# A nanobody against a DUF3253 protein

Our target is a DUF3253 domain-containing protein from an Anaerolineales bacterium.

Target sequence: MNEKPSRLHKQQKVKKKKKRLDEPVVIERIMALCHAVGPTKSITPQQVAAALDEEDWHSYLRPVRVAAAKLARDGRIEILRKGKPVDPDDFKGVIRLRLSSRDEEE

Starting nanobody, numbered sequentially like the target: QVQLQESGGGLVQPGGSLRLSCAASGFTSSIEYMRWYRQAPGEEREFVAFIFIDSGSTNYADSVKGRFTISRDNGKNTLYLQMNSLKPEDTAVYFCVANTTSRRVSWGQGTQVTVSS

This is the structural model for those sequences.
């Protein structure tokens, strides 16, 4: 969980280009990381966010949740809460992300 | 349908380099992303590297990060894995894998890499 750094420190870190927040880039990172752990394991939104920007990963948490919902609606991943798939249009709390069985290897 | 054929494997000393190639044929325009996996005797297959074909976005296993580079030659439908600073623990059969926009998965037959003094 990110600490609340001083306003000056946040301003210095926010100078990165917004291009990193594009939905296709986030979608690609989710798919890449889901494949890295395989279809029987799951990843967290924090893992995806950190892979997008290690130093400012908190700002990517919402973009990751939005992209995950789109992928789940498209049937490419499942959003899990307490190990069970949840509605991609209505979920809260701690979640994990896992490849859909349709995108499984073999 | 996509068919994959790996090449470039062989015997190399620790610290050496190899470049693996994976030639894709068939419905290659349908390929969305490609991957490298490896499998050592008696072990499960292990993720190595990942690339989105159009964007070039990549991902690597921690064990190979900084030593291996995945790339592709769009004009030749060829995927590469440049392997530097090879270690005995990199010894495995390496597999090329393609995922299509229709969610089909194709695997190559594998190429042996042996790192031994």
């Amino acid at each position: 969980m990110n600490e609340k750094p001083s306003r000056l420190h946040k301003q210095q870190k926010v100078k990165k280009k917004k291009k990193r927040l594009d939905e296709p880039v986030v979608i690609e990172r989710i798919m890449a990381l889901c494949h890295a752990v395989g279809p029987t394991k799951s990843i967290t939104p924090q893992q995806v966010a950190a892979a997008l920007d290690e130093e400012d990963w908190h700002s990517y948490l919402r973009p990751v949740r939005v992209a995950a919902a789109k992928l789940a609606r498209d049937g490419r991943i499942e959003i899990l809460r307490k190990g069970k798939p949840v509605d991609p249009d209505d979920f809260k709390g701690v979640i994990r992300l896992r490849l859909s069985s349709r995108d499984e290897e073999e | 349908q996509v068919q994959l054929q790996e090449s470039g494997g062989g015997l190399v000393q620790p610290g050496g380099s190899l470049r693996l190639s994976c030639a894709a044929s068939g419905f290659t325009s349908s390929i969305e992303y490609m991957r490298w996996y490896r499998q050592a005797p008696g072990e499960e297959r292990e993720f190595v590297a990942f690339i989105f074909i159009d964007s070039g976005s990549t991902n690597y296993a921690d064990s190979v990060k900084g030593r291996f580079t995945i790339s592709r030659d769009n004009g030749k439908n060829t995927l590469y894995l440049q392997m530097n600073s090879l270690k005995p623990e990199d010894t495995a059969v390496y597999f090329c894998v393609a995922n299509t926009t229709s969610r089909r998965v194709s695997w190559g037959q594998g190429t042996q890499v042996t790192v031994s003094s």

Every structure here is computed, and every verdict on binding comes from a predicted interface, not a measurement.

## Trial 1: E32Y + R103E

With the starting nanobody as our parent sequence, E32Y + R103E sharply lowers predicted affinity. In CDR1, binder Glu32 normally forms a salt bridge with target Arg76. In CDR3, binder Arg103 pairs with target Asp103 and hydrogen-bonds to the backbone of Asp74 and Gly75. Both favorable charge pairings are removed, and no reliable pose emerges.

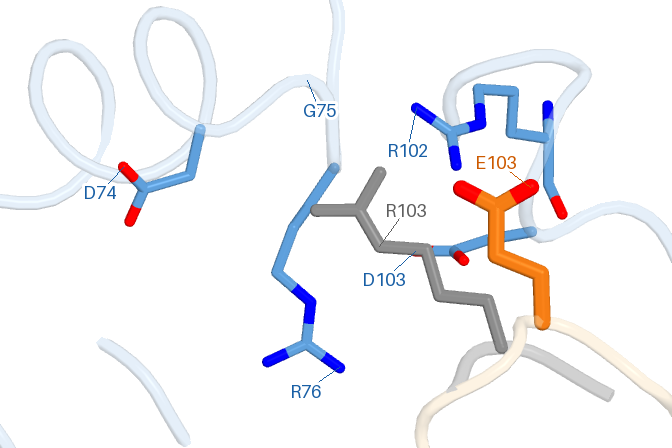
R103E overlaid on the earlier pose near target Arg76 and Asp103, with the old side chain gray, the new orange and target residues blue. Only one of the repeated predictions is pictured each time, with dashes for its possible hydrogen bonds; the text counts only contacts that most of the models share.

## Trial 2: F52L

With F52L included, the binder is expected to fall far behind the parent sequence. Its Phe52, in CDR2, rests against target Glu28 and Met31. Leucine leaves the placement uncertain, perhaps because it lacks that broad, flat face.

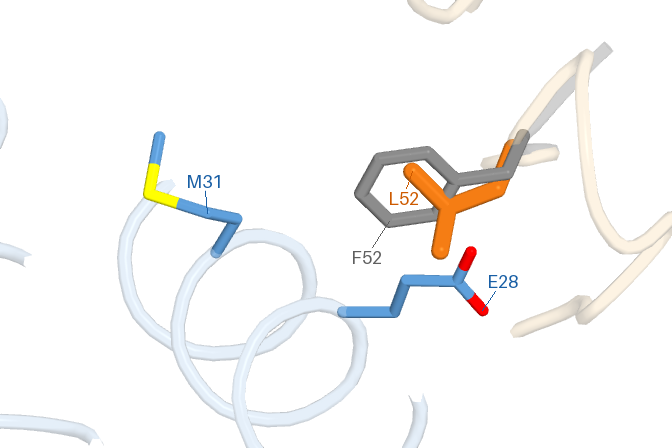
F52L overlaid on the earlier pose beside target Glu28 and Met31.

## Trial 3: R35K

Here we model R35K, and it appears to impair binding severely. Binder Arg35, in CDR1, packs against target His35 and hydrogen-bonds to it. Lysine keeps the charge yet gives no dependable complex, so arginine's flat guanidinium group probably matters.

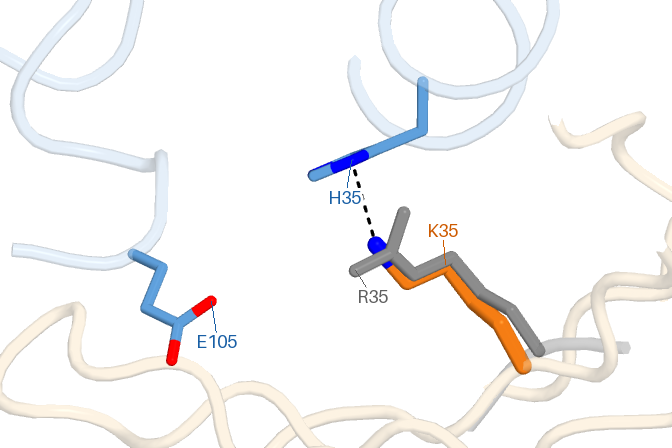
R35K near target His35 and Glu105.

## Trial 4: F50L + R103D

Now, when it comes to F50L + R103D, predicted binding gets much worse. Binder Phe50, in CDR2, covers target Met31, Ala32 and His35. The model cannot settle on a pose. Aspartate might repel target Asp103, but we cannot separate the two mutations.

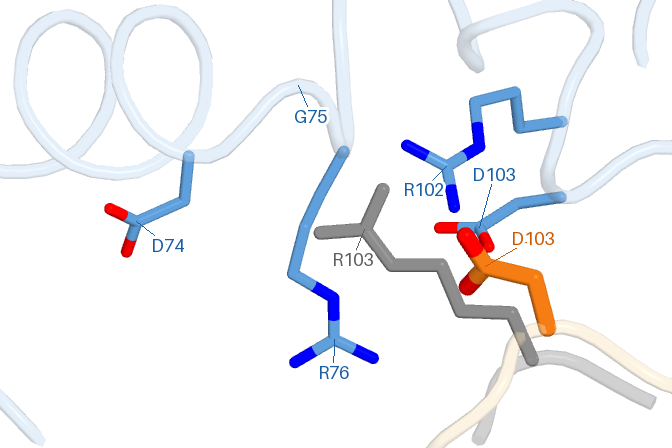
R103D overlaid on the earlier pose near target Arg76 and Asp103.

## Trial 5: S57N + N59F

Against the parent sequence, S57N + N59F keeps predicted affinity near baseline. In CDR2, position 57 switches its hydrogen bond from target Arg29 to Glu28, while Phe59 reaches beyond target Ala32 to Leu33 and Ala36. Binder Phe50 and Phe52 lose target Met31, so gains and losses may cancel. We keep neither mutation.

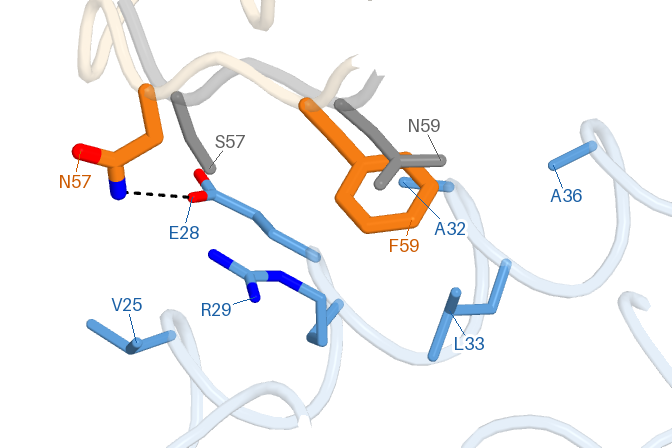
S57N + N59F near target Glu28, Arg29, Ala32, Leu33 and Ala36.

## Trial 6: R103Y

As long as it carries R103Y, the binder is predicted to badly underperform the parent sequence. Tyrosine cannot reproduce arginine's salt bridge to target Asp103, and no credible pose appears. Even without introducing a negative charge, replacing this arginine is costly.

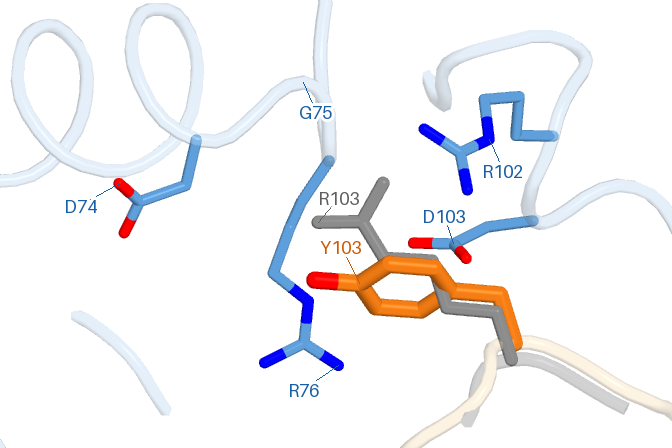
R103Y overlaid on the earlier pose near target Asp74, Gly75 and Asp103.

## Trial 7: Y33I + R35H

Next we model Y33I + R35H, which appears to weaken binding greatly. Binder Tyr33, in CDR1, joins Arg35 in packing and hydrogen-bonding against target His35. Isoleucine has no side-chain hydrogen bond to offer, and histidine is shorter than arginine, which may explain why the complex is left unresolved.

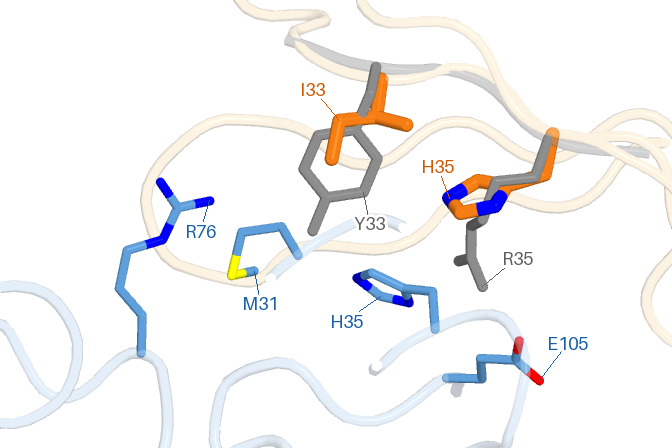
Y33I + R35H overlaid on the earlier pose around target His35.

## Trial 8: F50Y + S55D

As for F50Y + S55D, predicted binding gets far worse, with no trustworthy pose. Tyrosine adds a hydroxyl where the binder covers target Met31 and Ala32. Aspartate replaces Ser55 in CDR2, a hydrogen-bond partner of target Glu28, with a like charge. Either could be responsible.

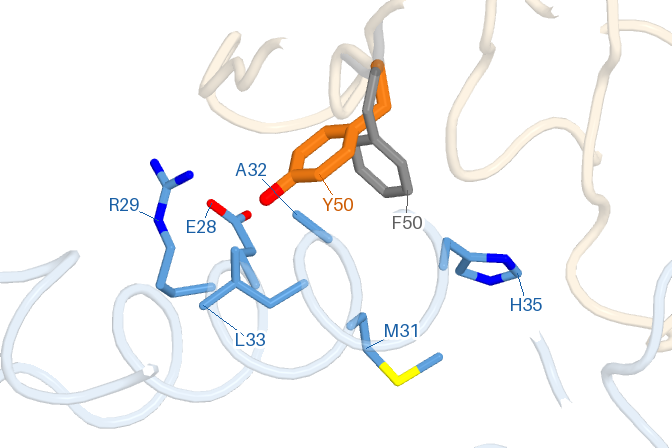
F50Y overlaid on the earlier pose near target Met31, Ala32 and His35.

## Trial 9: R35L + R103F

Relative to the parent sequence, R35L + R103F lowers predicted affinity steeply. Binder Leu35 still touches target His35, and Phe103 lies against target Asp74 and Arg76, but the arginines' hydrogen bonds and salt bridge are gone. The pose shifts and other contacts drop away. Packing alone seems a poor substitute.

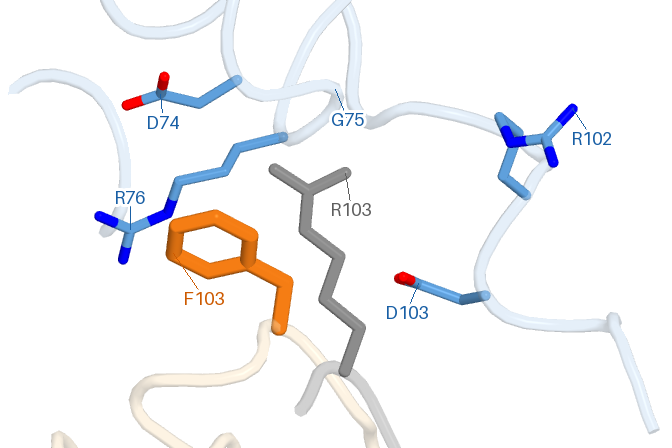
R103F near target Asp74, Arg76 and Asp103.

## Trial 10: F52Y

With F52Y in place, we expect the binder to trail the parent sequence by a wide margin. Yet tyrosine meets target Glu28 and Met31 just as phenylalanine does. The contacts don't explain this loss.

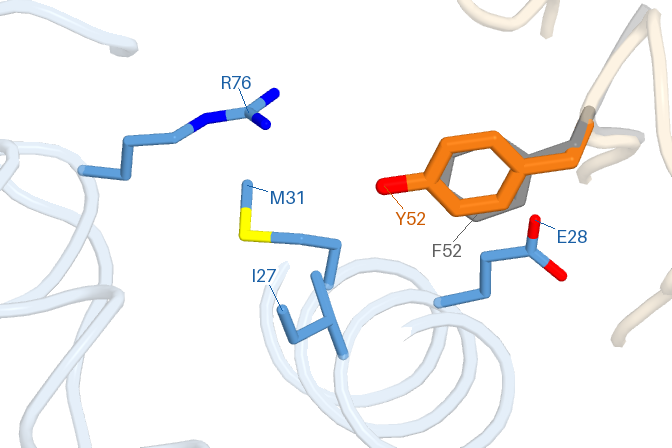
F52Y beside target Glu28 and Met31.

## Trial 11: R35Y + S55Y

This time we model R35Y + S55Y, and binding appears heavily impaired. Bulky rings replace the binder's hydrogen-bonding side chains at target His35 and Glu28. Crowding is plausible, but without a convincing pose we cannot check. Our parent sequence is still the starting nanobody.

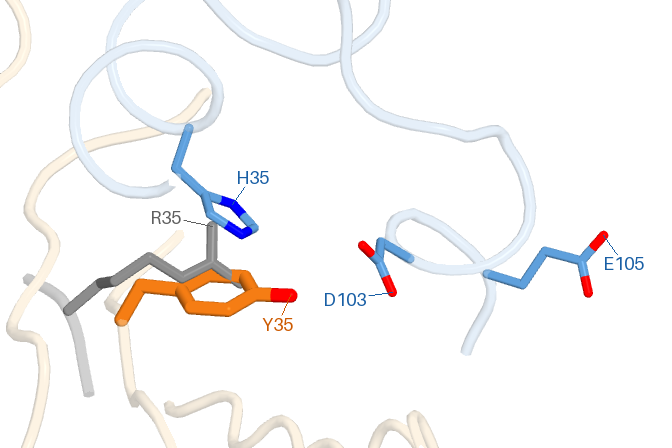
R35Y near target His35, Asp103 and Glu105.

## Trial 12: N59M + S106R

Turning to N59M + S106R, predicted binding gets better. Binder Met59 extends asparagine's contact with target Ala32 to Leu33 and Ala36, a nonpolar patch that should suit it. In CDR3, Arg106 just grazes target Glu106, where serine had no lasting contact.

Binder Phe52 loses target Met31, and Ser57 its hydrogen bond to target Arg29. Phenylalanine at 59 covered the same patch without a net gain, so coverage alone cannot assign the credit. Both mutations enter the parent sequence.

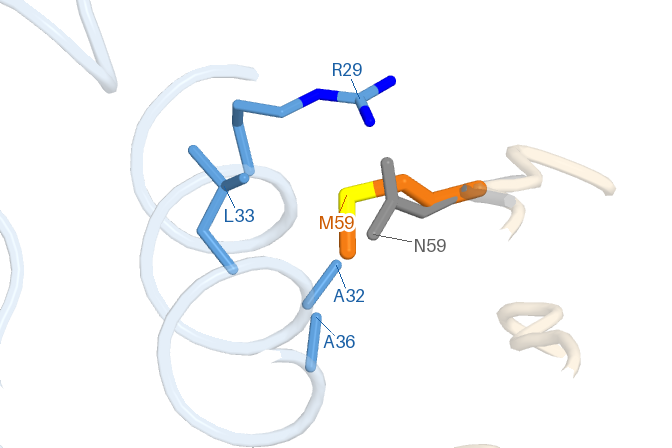
N59M beside target Ala32, Leu33 and Ala36.

## Trial 13: F50M + R104H

With the new parent sequence as baseline, F50M + R104H raises predicted affinity. Binder Met50 keeps target Ala32 and His35 but gives up Met31. In CDR3, Arg104 only brushed target Glu104, and histidine makes no persistent contact. The contacts don't account for the gain, but both mutations carry forward.

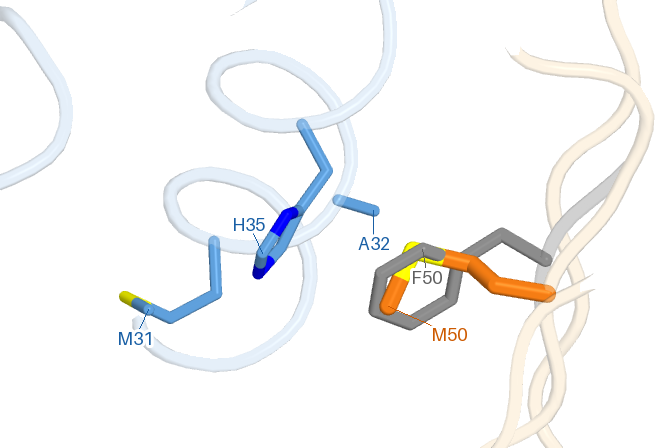
F50M near target Met31, Ala32 and His35.

## Trial 14: S55R + S57D

A binder with S55R + S57D is predicted to greatly underperform the parent sequence. Where the serines offered a hydrogen bond and a glancing touch, Arg55 forms a salt bridge with target Glu28, and Asp57 with target Arg29. But Asp57 also sits near Glu28, and binder Arg103 loses packing against target Arg76 and Arg102. Those costs may outweigh the new bridges.

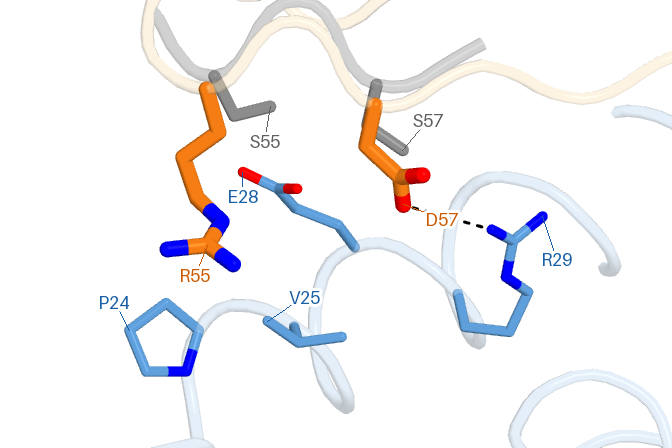
S55R + S57D beside target Glu28 and Arg29.

## Trial 15: V105Y

Now we model V105Y, and it appears to enhance binding. In CDR3, valine touches only target Glu105. Tyrosine spreads along target Asp103, Glu104 and Glu105, and its backbone hydrogen-bonds to the backbone of Glu104 and Glu106.

Binder Arg103 also gains a backbone bond to target Glu104 and parts from the like-charged Arg102, while binder His104 and framework Val2 pick up packing. The ring plausibly helps align the target's acidic tail with CDR3. V105Y joins the parent sequence.

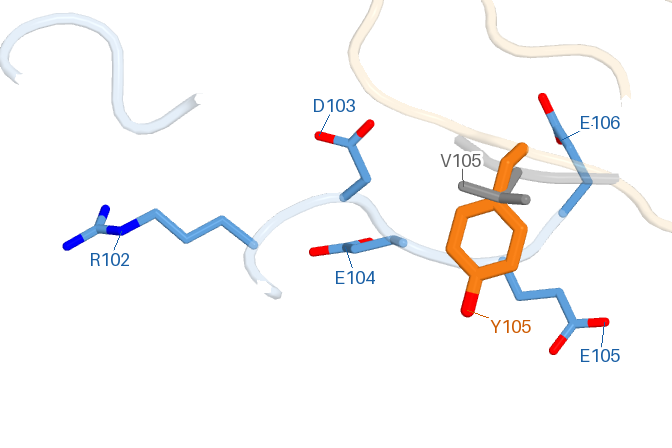
V105Y along target Asp103 to Glu106.

## Trial 16: M59N + R106S

When it comes to M59N + R106S, predicted binding gets much worse. Binder Asn59 hydrogen-bonds to the backbone of target Ala32 but loses Leu33. Serine forfeits the packing and hydrogen bond that Arg106 now makes with target Glu106. The pose shifts, and new hydrogen bonds from binder Tyr105 evidently don't compensate.

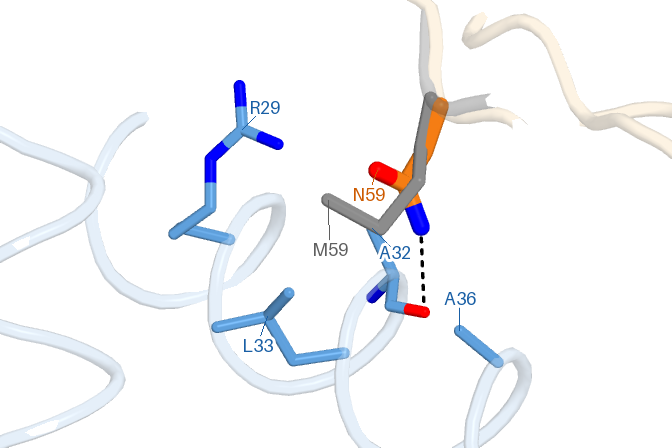
M59N near target Ala32 and Leu33.

## Trial 17: Y105V + R106S

Compared with the parent sequence, Y105V + R106S lowers predicted affinity. Binder Val105 retains only target Asp103, Ser106 lets go of target Glu106, and the backbone pairing disappears. The previous trial shares R106S and falls further, hinting that Met59 matters in its own right.

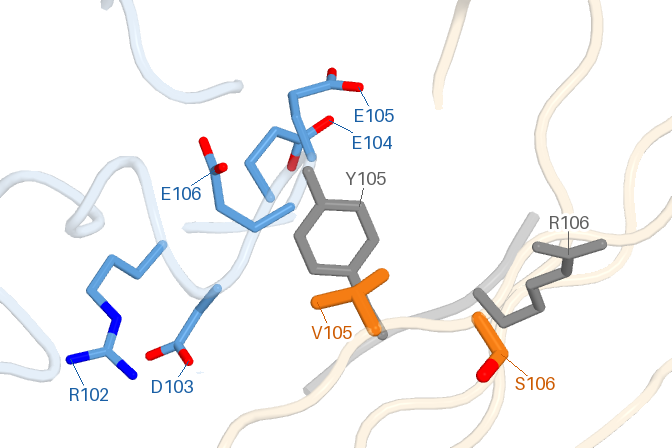
Y105V + R106S along target Arg102 to Glu106.

## Trial 18: F52L + Y105W

With F52L + Y105W included, the binder is expected to lag far behind the parent sequence, and its position is uncertain. Leucine replaces the ring against target Glu28, while tryptophan enlarges the one along the tail. F52L alone was already damaging, so we learn little about tryptophan.

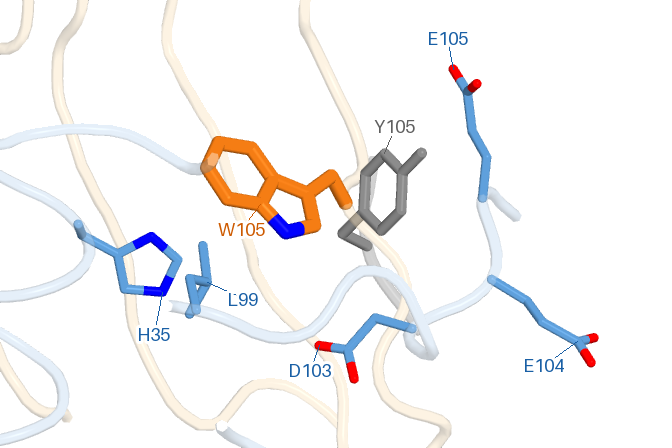
Y105W overlaid on the earlier pose near target Asp103 to Glu105.

## Trial 19: S55D

Here we model S55D alone, and it appears to impair binding drastically. Serine's hydrogen bond to target Glu28 gives way to a likely repulsion between carboxylates, and no firm pose results. This mutation could by itself explain the earlier loss with F50Y + S55D.

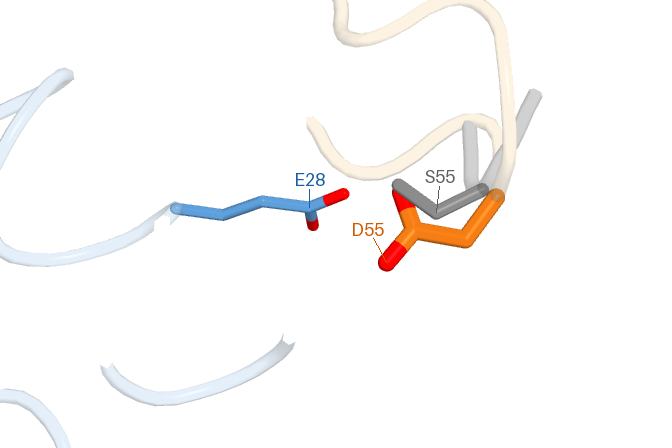
S55D overlaid on the earlier pose beside target Glu28.

## What this target wants

Our best design carries F50M + N59M + R104H + V105Y + S106R. Its predicted binding is far better than the starting nanobody's, with a confidently modeled interface.

Final sequence: QVQLQESGGGLVQPGGSLRLSCAASGFTSSIEYMRWYRQAPGEEREFVAMIFIDSGSTMYADSVKGRFTISRDNGKNTLYLQMNSLKPEDTAVYFCVANTTSRHYRWGQGTQVTVSS

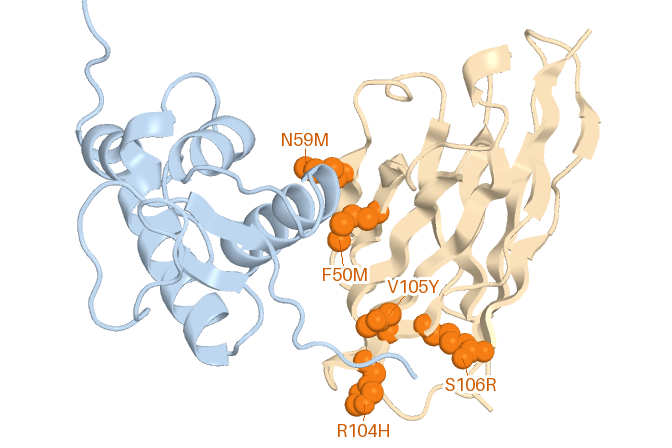
The final complex, with the target pale blue, the binder pale orange and changed side chains as orange spheres.

Along the target's helix, the predictions favor binder Tyr33 and Arg35 for packing and hydrogen bonding at His35, with Phe52 and small, neutral Ser55 at Glu28. Flexible, nonpolar methionines at 50 and 59 suit the surface around target Ala32, though each arrives with a partner mutation.

At the target's loop and acidic tail, they favor keeping binder Glu32 opposite Arg76 and binder Arg103 reaching Asp74 and Asp103. Tyr105, the only gain isolated to one mutation, lies along the tail, supported by His104 and Arg106.

The predictions argue against replacing binder Arg35, Phe52 or Arg103, even with close relatives at 35 and 52, and against placing an acid beside target Glu28. They favor close packing and backbone pairing here, while extra salt bridges are no guarantee of a gain.